User: The target is probable prefoldin subunit 4: MAAKVASGTNKVFQNHDDVHISFEDQQRINRFAKHNARMDDFKAELETKRNELKSLEEALEEIELFDEDEDIPFLVGEVFLSHKLEKTQDMLKETKEQVLKEIAGVEAKAKVIKAEMDELKAHLYQRFGSNISLEAED

The starting minibinder is: DDDDDDDDEDEEEFRAAGKMTAKFFGFPIYDENPEAWAKLYTLIQQNNDDGFTLSELREIIDEVLEEQ

Predicted starting complex, target first:
Amino acid sequence: MAAKVASGTNKVFQNHDDVHISFEDQQRINRFAKHNARMDDFKAELETKRNELKSLEEALEEIELFDEDEDIPFLVGEVFLSHKLEKTQDMLKETKEQVLKEIAGVEAKAKVIKAEMDELKAHLYQRFGSNISLEAED
Amino acid sequence: DDDDDDDDEDEEEFRAAGKMTAKFFGFPIYDENPEAWAKLYTLIQQNNDDGFTLSELREIIDEVLEEQ
Repeated sequence: MAAKVASGTNKVFQNHDDVHISFEDQQRINRFAKHNARMDDFKAELETKRNELKSLEEALEEIELFDEDEDIPFLVGEVFLSHKLEKTQDMLKETKEQVLKEIAGVEAKAKVIKAEMDELKAHLYQRFGSNISLEAED
Repeated sequence: DDDDDDDDEDEEEFRAAGKMTAKFFGFPIYDENPEAWAKLYTLIQQNNDDGFTLSELREIIDEVLEEQ
């Protein structure tokens, strides 16, 4: 009945009884959701590239064992006239280096996104505390 | 490539936002009910100037779950 016009401070008490989700809060949730989907994509990409790396490393080990089966030695001068063995090794090593660069790039992007998600989550958690369940960060 | 990409970000973003909002506040919602997502999305859009309360969100989610 006697309404006091005390803006700001009284809203804190309302947040305890009935939580208000503002436009800014919704924008943070939206951004978190977008980042979460991107993290899932990054995880799948990393798994694929790590499997590619493992296959390349196994191939490099196997081709070393076949060095003499190809039996095309670099005798004199040794320039780079290696047959399919040495050239194959160079190609595999070059591909391995490319995959490693791609992994590092994806990890760097994922790290940035994770940091933003952590900031968004911390802000939302501070705002809503006991009224939220943060299982969605997965 | 040959598709219309003008609304893909909006629609997917709105659905993801609705799901995340529900998950944030502990409401399980299954993916198979696009009408549930549309109602939750409408709540979010209707109140973006003033926002909305958790009680309003709970009412909408309860209503959505009952329609299934």

All structures, and all gains or losses in binding, are computed rather than measured.

True or false: mutating the binder's Gly26 to Asn and Asp50 to His strengthens binding.

Reply: False; predicted binding gets weaker. Both sit in loops, where Gly26 has no steady target contact and Asp50 makes a backbone hydrogen bond to target His20. The mutant cannot be placed reliably, so the cause is unclear. The starting design remains the reference.

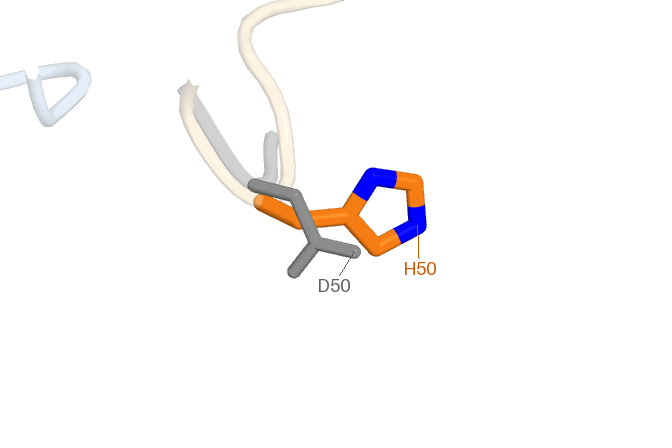
Binder Asp50 to His, with the old side chain gray and the new one orange; target residues, blue in close-ups, are too distant to appear here. Dashes in these pictures mark polar contacts in a single prediction; only those that persist from model to model count as bonds in the text.

User: Say we engineer Glu9 to Lys and Phe25 to Ala into the binder. Gain, loss, or no real change?

Reply: A predicted gain, and this mutant becomes the reference. In helix 1, position 9 has no steady contact either way, while Ala25 gives up packing against target Ile21, Phe128, Asn131 and Ile132. The binder shifts, and its Phe24 takes over much of that patch. Binder Ala16 now meets target Ala33, Met20 meets target Leu134, and Lys23 hydrogen-bonds to the target's Glu135 backbone, though binder Phe52 stops packing against target Ile21. Removing the ring may allow better seating, but neither mutation is tested alone.

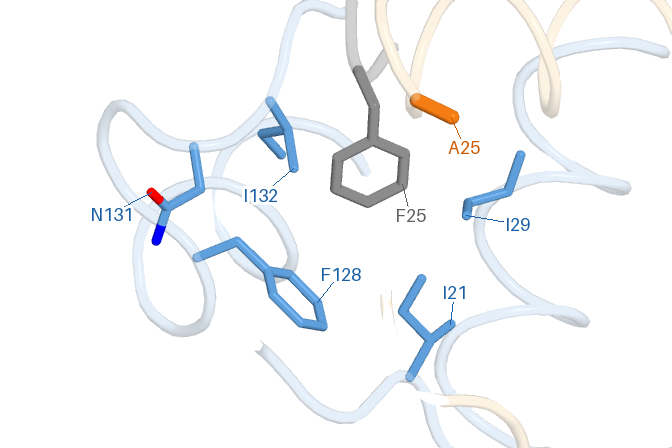
Binder Phe25 to Ala, with target Ile21, Phe128, Asn131 and Ile132.

User: Does Phe24 to Tyr with Tyr41 to Phe improve binding?

Reply: No, it makes predicted binding much worse. Binder Phe24 lies against target Ile21, Ile29, Phe128, Ile132 and Leu134, while Tyr41 in helix 2 touches target Asn30. A hydroxyl may be costly to bury in that greasy patch, or missed at position 41, but there is no dependable pose to tell us.

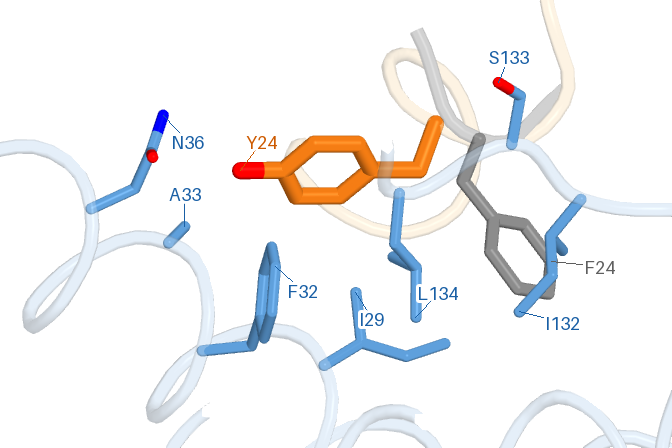
Binder Phe24 to Tyr, with target Ile29, Phe32, Ile132 and Leu134.

User: Tell me if Asp6 to Leu with Tyr41 to Lys compromises binding.

Reply: Yes, modelled binding is badly compromised, and the placement becomes uncertain. Binder Asp6, in helix 1, has no lasting target contact, so losing the Tyr41 ring beside target Asn30 seems the likelier cause.

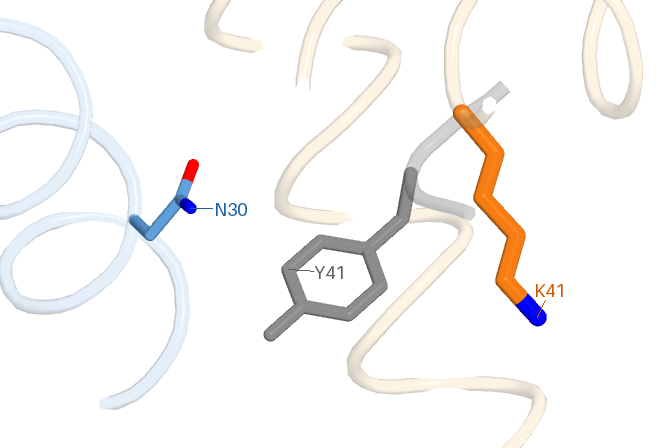
Binder Tyr41 to Lys, with target Asn30.

User: True or false: Tyr41 to Ile with Phe52 to Leu strengthens binding.

Reply: False; computed binding gets far weaker, with no trustworthy pose. Binder Tyr41 again loses the ring that meets target Asn30. Phe52, in a binder loop, pairs backbone to backbone with target Ile21. Leucine could in principle keep that bond, so the loss may reflect the shape of either side chain.

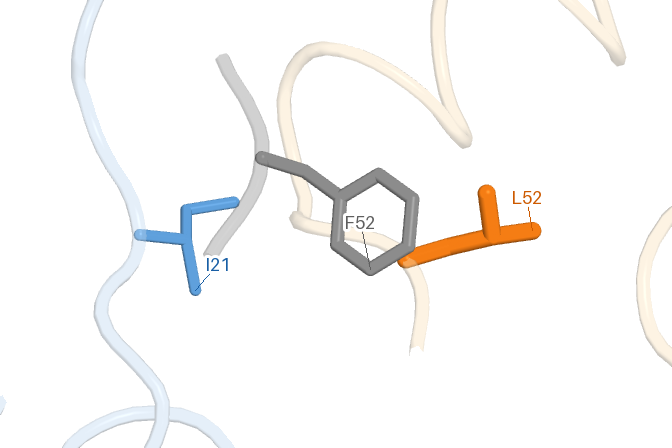
Binder Phe52 to Leu, overlaid on the reference pose, with target Ile21.

User: Say we introduce Ala16 to Lys and Thr53 to Val. Gain, loss, or no real change?

Reply: A large predicted loss. Binder Ala16, in helix 1, rests against target Ala33, and loop residue Thr53 touches and hydrogen-bonds to target Asp18. Lysine brings charge to a small nonpolar contact, and valine lacks threonine's hydroxyl. Either could hurt, though the mutant's arrangement is unresolved.

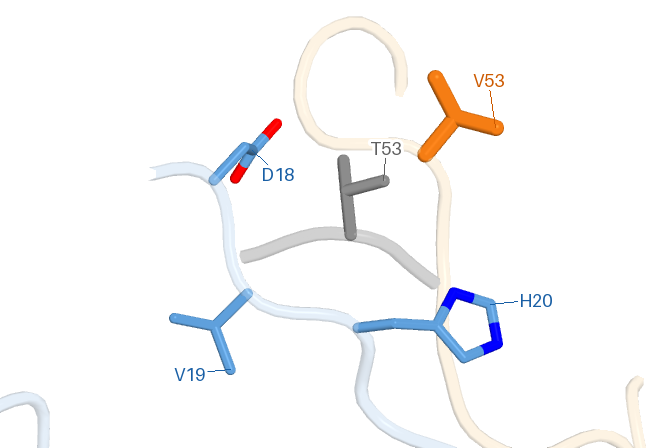
Binder Thr53 to Val, overlaid on the reference pose, with target Asp18, Val19 and His20.

User: Does Ala17 to Met with Phe24 to Leu improve binding?

Reply: No, binding is expected to be much worse. In helix 1, Ala17 touches target Asn30 and Phe24 fills the hydrophobic patch. Methionine may fit poorly, or leucine may cover too little; no reliable structure separates these possibilities.

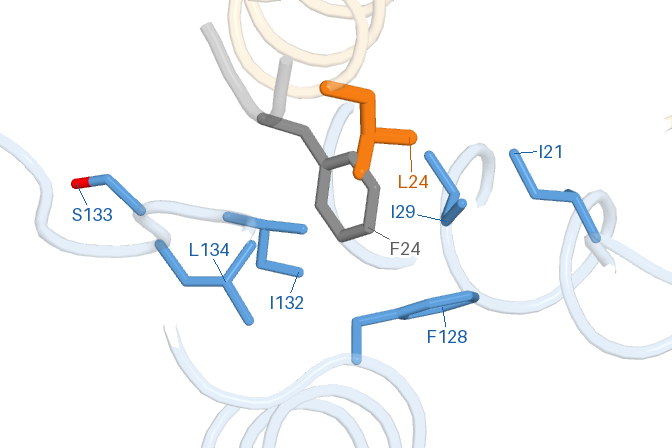
Binder Phe24 to Leu, with target Ile21, Ile29, Phe128, Ile132 and Leu134.

User: Tell me if Ala17 to Tyr with Thr21 to Tyr compromises binding.

Reply: It doesn't; it strengthens predicted binding, making this the reference. Binder Tyr17 reaches beyond target Asn30 to Ala33 and Lys34. A helical turn away, Thr21 offers just a hydrogen bond to target Gln26, whereas Tyr21 lies against target Gln26, Ile29 and Asn30, bonding to Asn30 and the Gln26 backbone. Tyrosine plausibly suits this partly polar helix by combining a broad ring with a hydroxyl.

Binder Phe24, Tyr41 and Asn48 also gain hydrogen bonds to target Ser133, Asn30 and Gln26, respectively, while binder Ala16 and Met20 lose some packing.

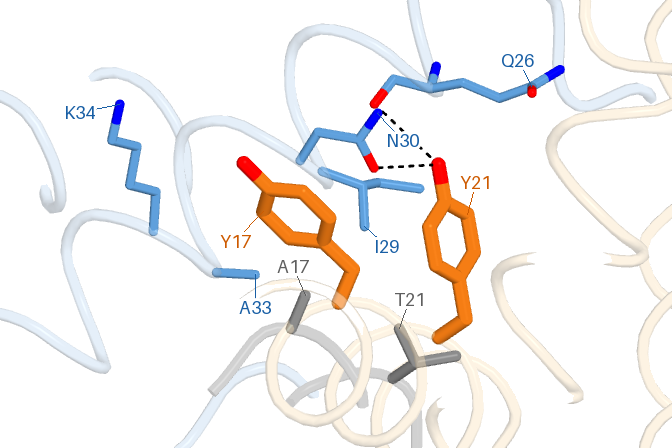
Binder Thr21 to Tyr and Ala17 to Tyr, with target Gln26, Ile29, Asn30, Ala33 and Lys34.

User: True or false: Phe24 to Leu with Glu59 to Ala strengthens binding.

Reply: False; predicted binding is essentially unchanged, and the reference stays. Binder Leu24 loses target Ile21 and Phe128 but keeps Ile29, Ile132, Leu134 and the backbone bond to Ser133. Position 59, in helix 3, has no steady contact either way. The earlier loss involving Leu24 may therefore stem from Met17, or the new tyrosines may cushion it here.

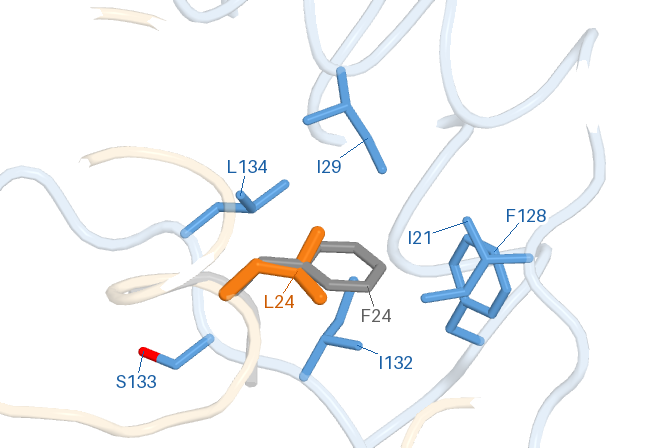
Binder Phe24 to Leu, with target Ile21, Ile29, Phe128 and Ile132 through Leu134.

User: Say we engineer in Ala16 to Ile and Lys23 to Arg. Gain, loss, or no real change?

Reply: A computed gain, and both helix 1 mutations join the reference. Ala16 only grazes target Ala33 and Ala37, whereas the larger Ile16 packs against both. Arg23 still touches target Glu135, but trades lysine's bond to that backbone for hydrogen bonds to target Asn36 and the Leu134 backbone, a bridge its branched tip probably enables. Target Lys34 also gains a salt bridge with binder Glu13 and loses contact with binder Tyr17. Either mutation could drive the gain.

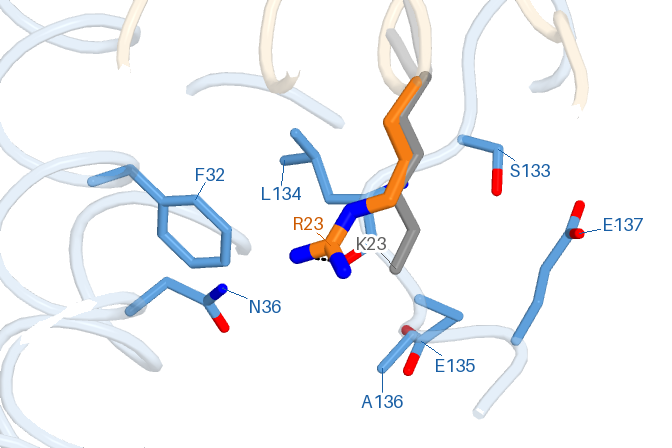
Binder Lys23 to Arg, with target Asn36, Leu134 and Glu135.

User: Does Met20 to Thr with Phe24 to Thr improve binding?

Reply: No, it makes modelled binding worse. Met20, in helix 1, spans target Phe32, Ala33 and Asn36, while Thr20 reaches only Ala33. Thr24 keeps just target Ile132 and the Ser133 backbone bond. Binder Arg58 also loses its bond to the target's Asn131 backbone. Threonine seems too short and polar to cover this surface.

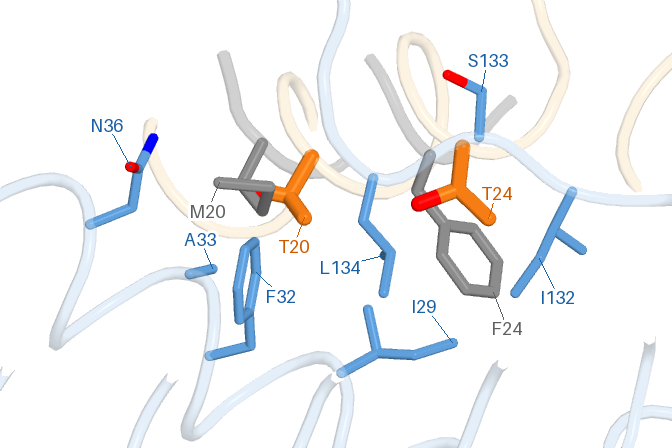
Binder Phe24 to Thr and Met20 to Thr, with target Phe32, Ala33, Asn36, Ile132 and Ser133.

User: Tell me if Tyr17 to Trp with Arg23 to Ser compromises binding.

Reply: Yes, severely, according to the prediction. Binder Trp17 keeps touching target Asn30 and bonds to its backbone, but loses target Ala33. Ser23 merely brushes target Ser133, apparently too short to replace arginine's bridge. Both mutations may contribute.

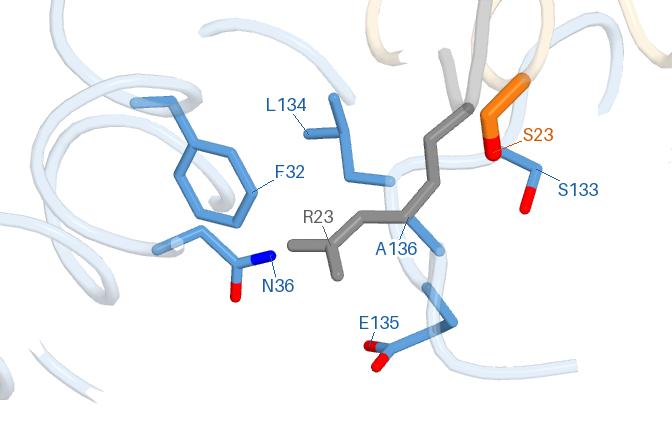
Binder Arg23 to Ser, with target Asn36 and Ser133 through Glu135.

User: True or false: Arg23 to Phe with Gly51 to Gln strengthens binding.

Reply: False; predicted binding falls sharply, and no convincing pose emerges. Phenylalanine cannot supply arginine's side-chain hydrogen bonds. Binder Gly51 skims target His20, Ile21 and Gln26 from a loop, where glutamine might crowd the target or strain the turn.

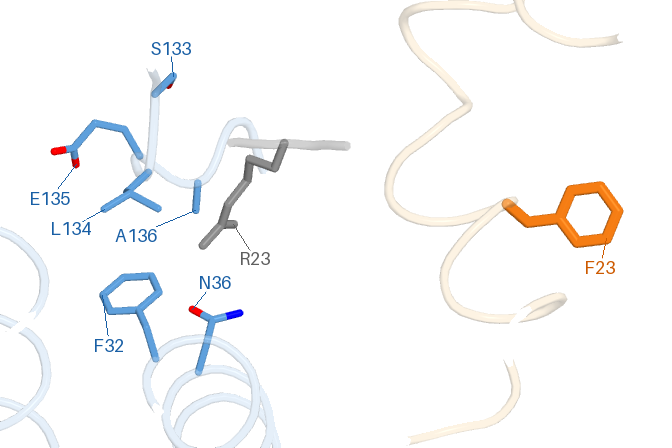
Binder Arg23 to Phe, overlaid on the reference pose, with target Asn36, Leu134 and Glu135.

User: Say we introduce Tyr21 to Arg and Asn48 to Tyr. Gain, loss, or no real change?

Reply: A large computed loss. Flexible arginine may not reproduce the fit of Tyr21 against target Gln26, Ile29 and Asn30. Binder loop residue Asn48 touches target Phe23 and makes a backbone hydrogen bond with target Gln26, which a bulky ring could disturb. The mutant's own contacts are uncertain.

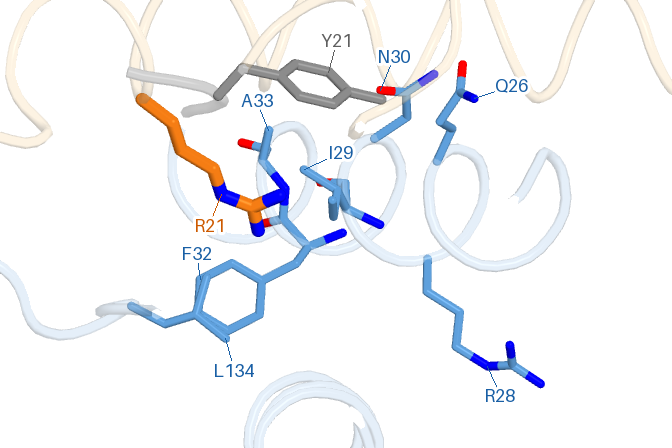
Binder Tyr21 to Arg, overlaid on the reference pose, with target Gln26, Ile29 and Asn30.

User: Does Tyr17 to Phe with Leu54 to Ile improve binding?

Reply: No, it's predicted to be roughly neutral, so the reference stands. Binder Phe17 keeps target Asn30 and Ala33 and adds Lys34, suggesting the hydroxyl is dispensable. Ile54, in helix 3, retains the backbone bond with target Val19 while its packing moves from target Asn131 to Ile21 and Phe128.

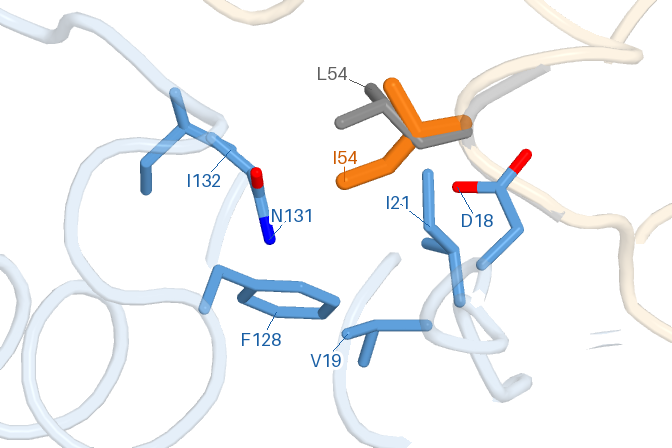
Binder Leu54 to Ile, with the reference overlaid on the new pose, beside target Val19, Ile21, Phe128 and Asn131.

User: Tell me if Tyr21 to His with Tyr41 to Thr compromises binding.

Reply: Yes, expected binding drops steeply. Both binder tyrosines touch and hydrogen-bond to target Asn30. The shorter replacements may not reach it, although the pose is too uncertain to confirm that.

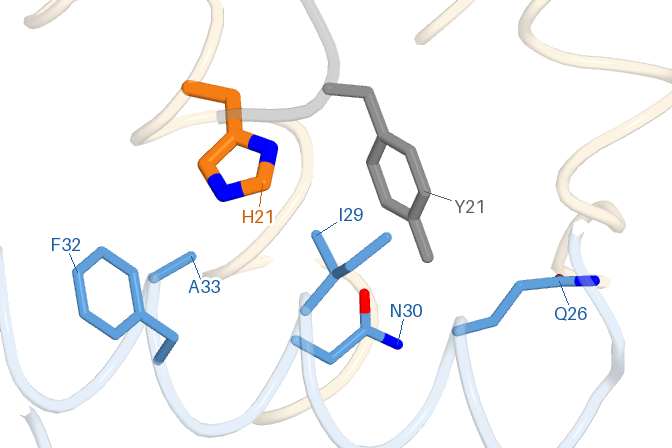
Binder Tyr21 to His, overlaid on the reference pose, with target Gln26, Ile29 and Asn30.

User: Which design comes out best?

Reply: The one carrying Glu9 to Lys, Ala16 to Ile, Ala17 to Tyr, Thr21 to Tyr, Lys23 to Arg and Phe25 to Ala. It is predicted to bind far better than the start, with a confidently modelled interface.

Its sequence is: DDDDDDDDKDEEEFRIYGKMYARFAGFPIYDENPEAWAKLYTLIQQNNDDGFTLSELREIIDEVLEEQ

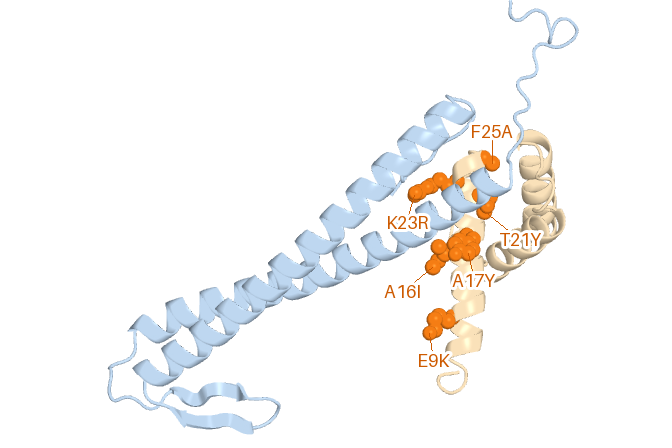
The final complex, with the target pale blue, the binder pale orange and the mutated side chains as orange spheres.

User: What does this target want from a binder?

Reply: The predictions favor a first helix that covers the target from Gln26 to Ala37, using a nonpolar Ile16, a Tyr or Phe ring at 17, a long Met20 and a hydrogen-bonding Tyr21. They favor Phe or Leu at binder position 24 for the hydrophobic patch, a small neighbor at 25, and Arg23 bridging target Asn36 and Leu134. In support, binder Tyr41 bonds to target Asn30, binder Glu13 pairs with target Lys34, and binder residues 50 to 55 follow target Asp18 through Ile21, largely by backbone hydrogen bonds.

They disfavor replacing binder Tyr21 or Tyr41, putting Ser or Phe at 23, Thr at 20, or Thr or Tyr at 24. Mutants altering the binder's loop between 48 and 53 also fare poorly. Because the mutations all come in pairs, each single-position preference remains an inference.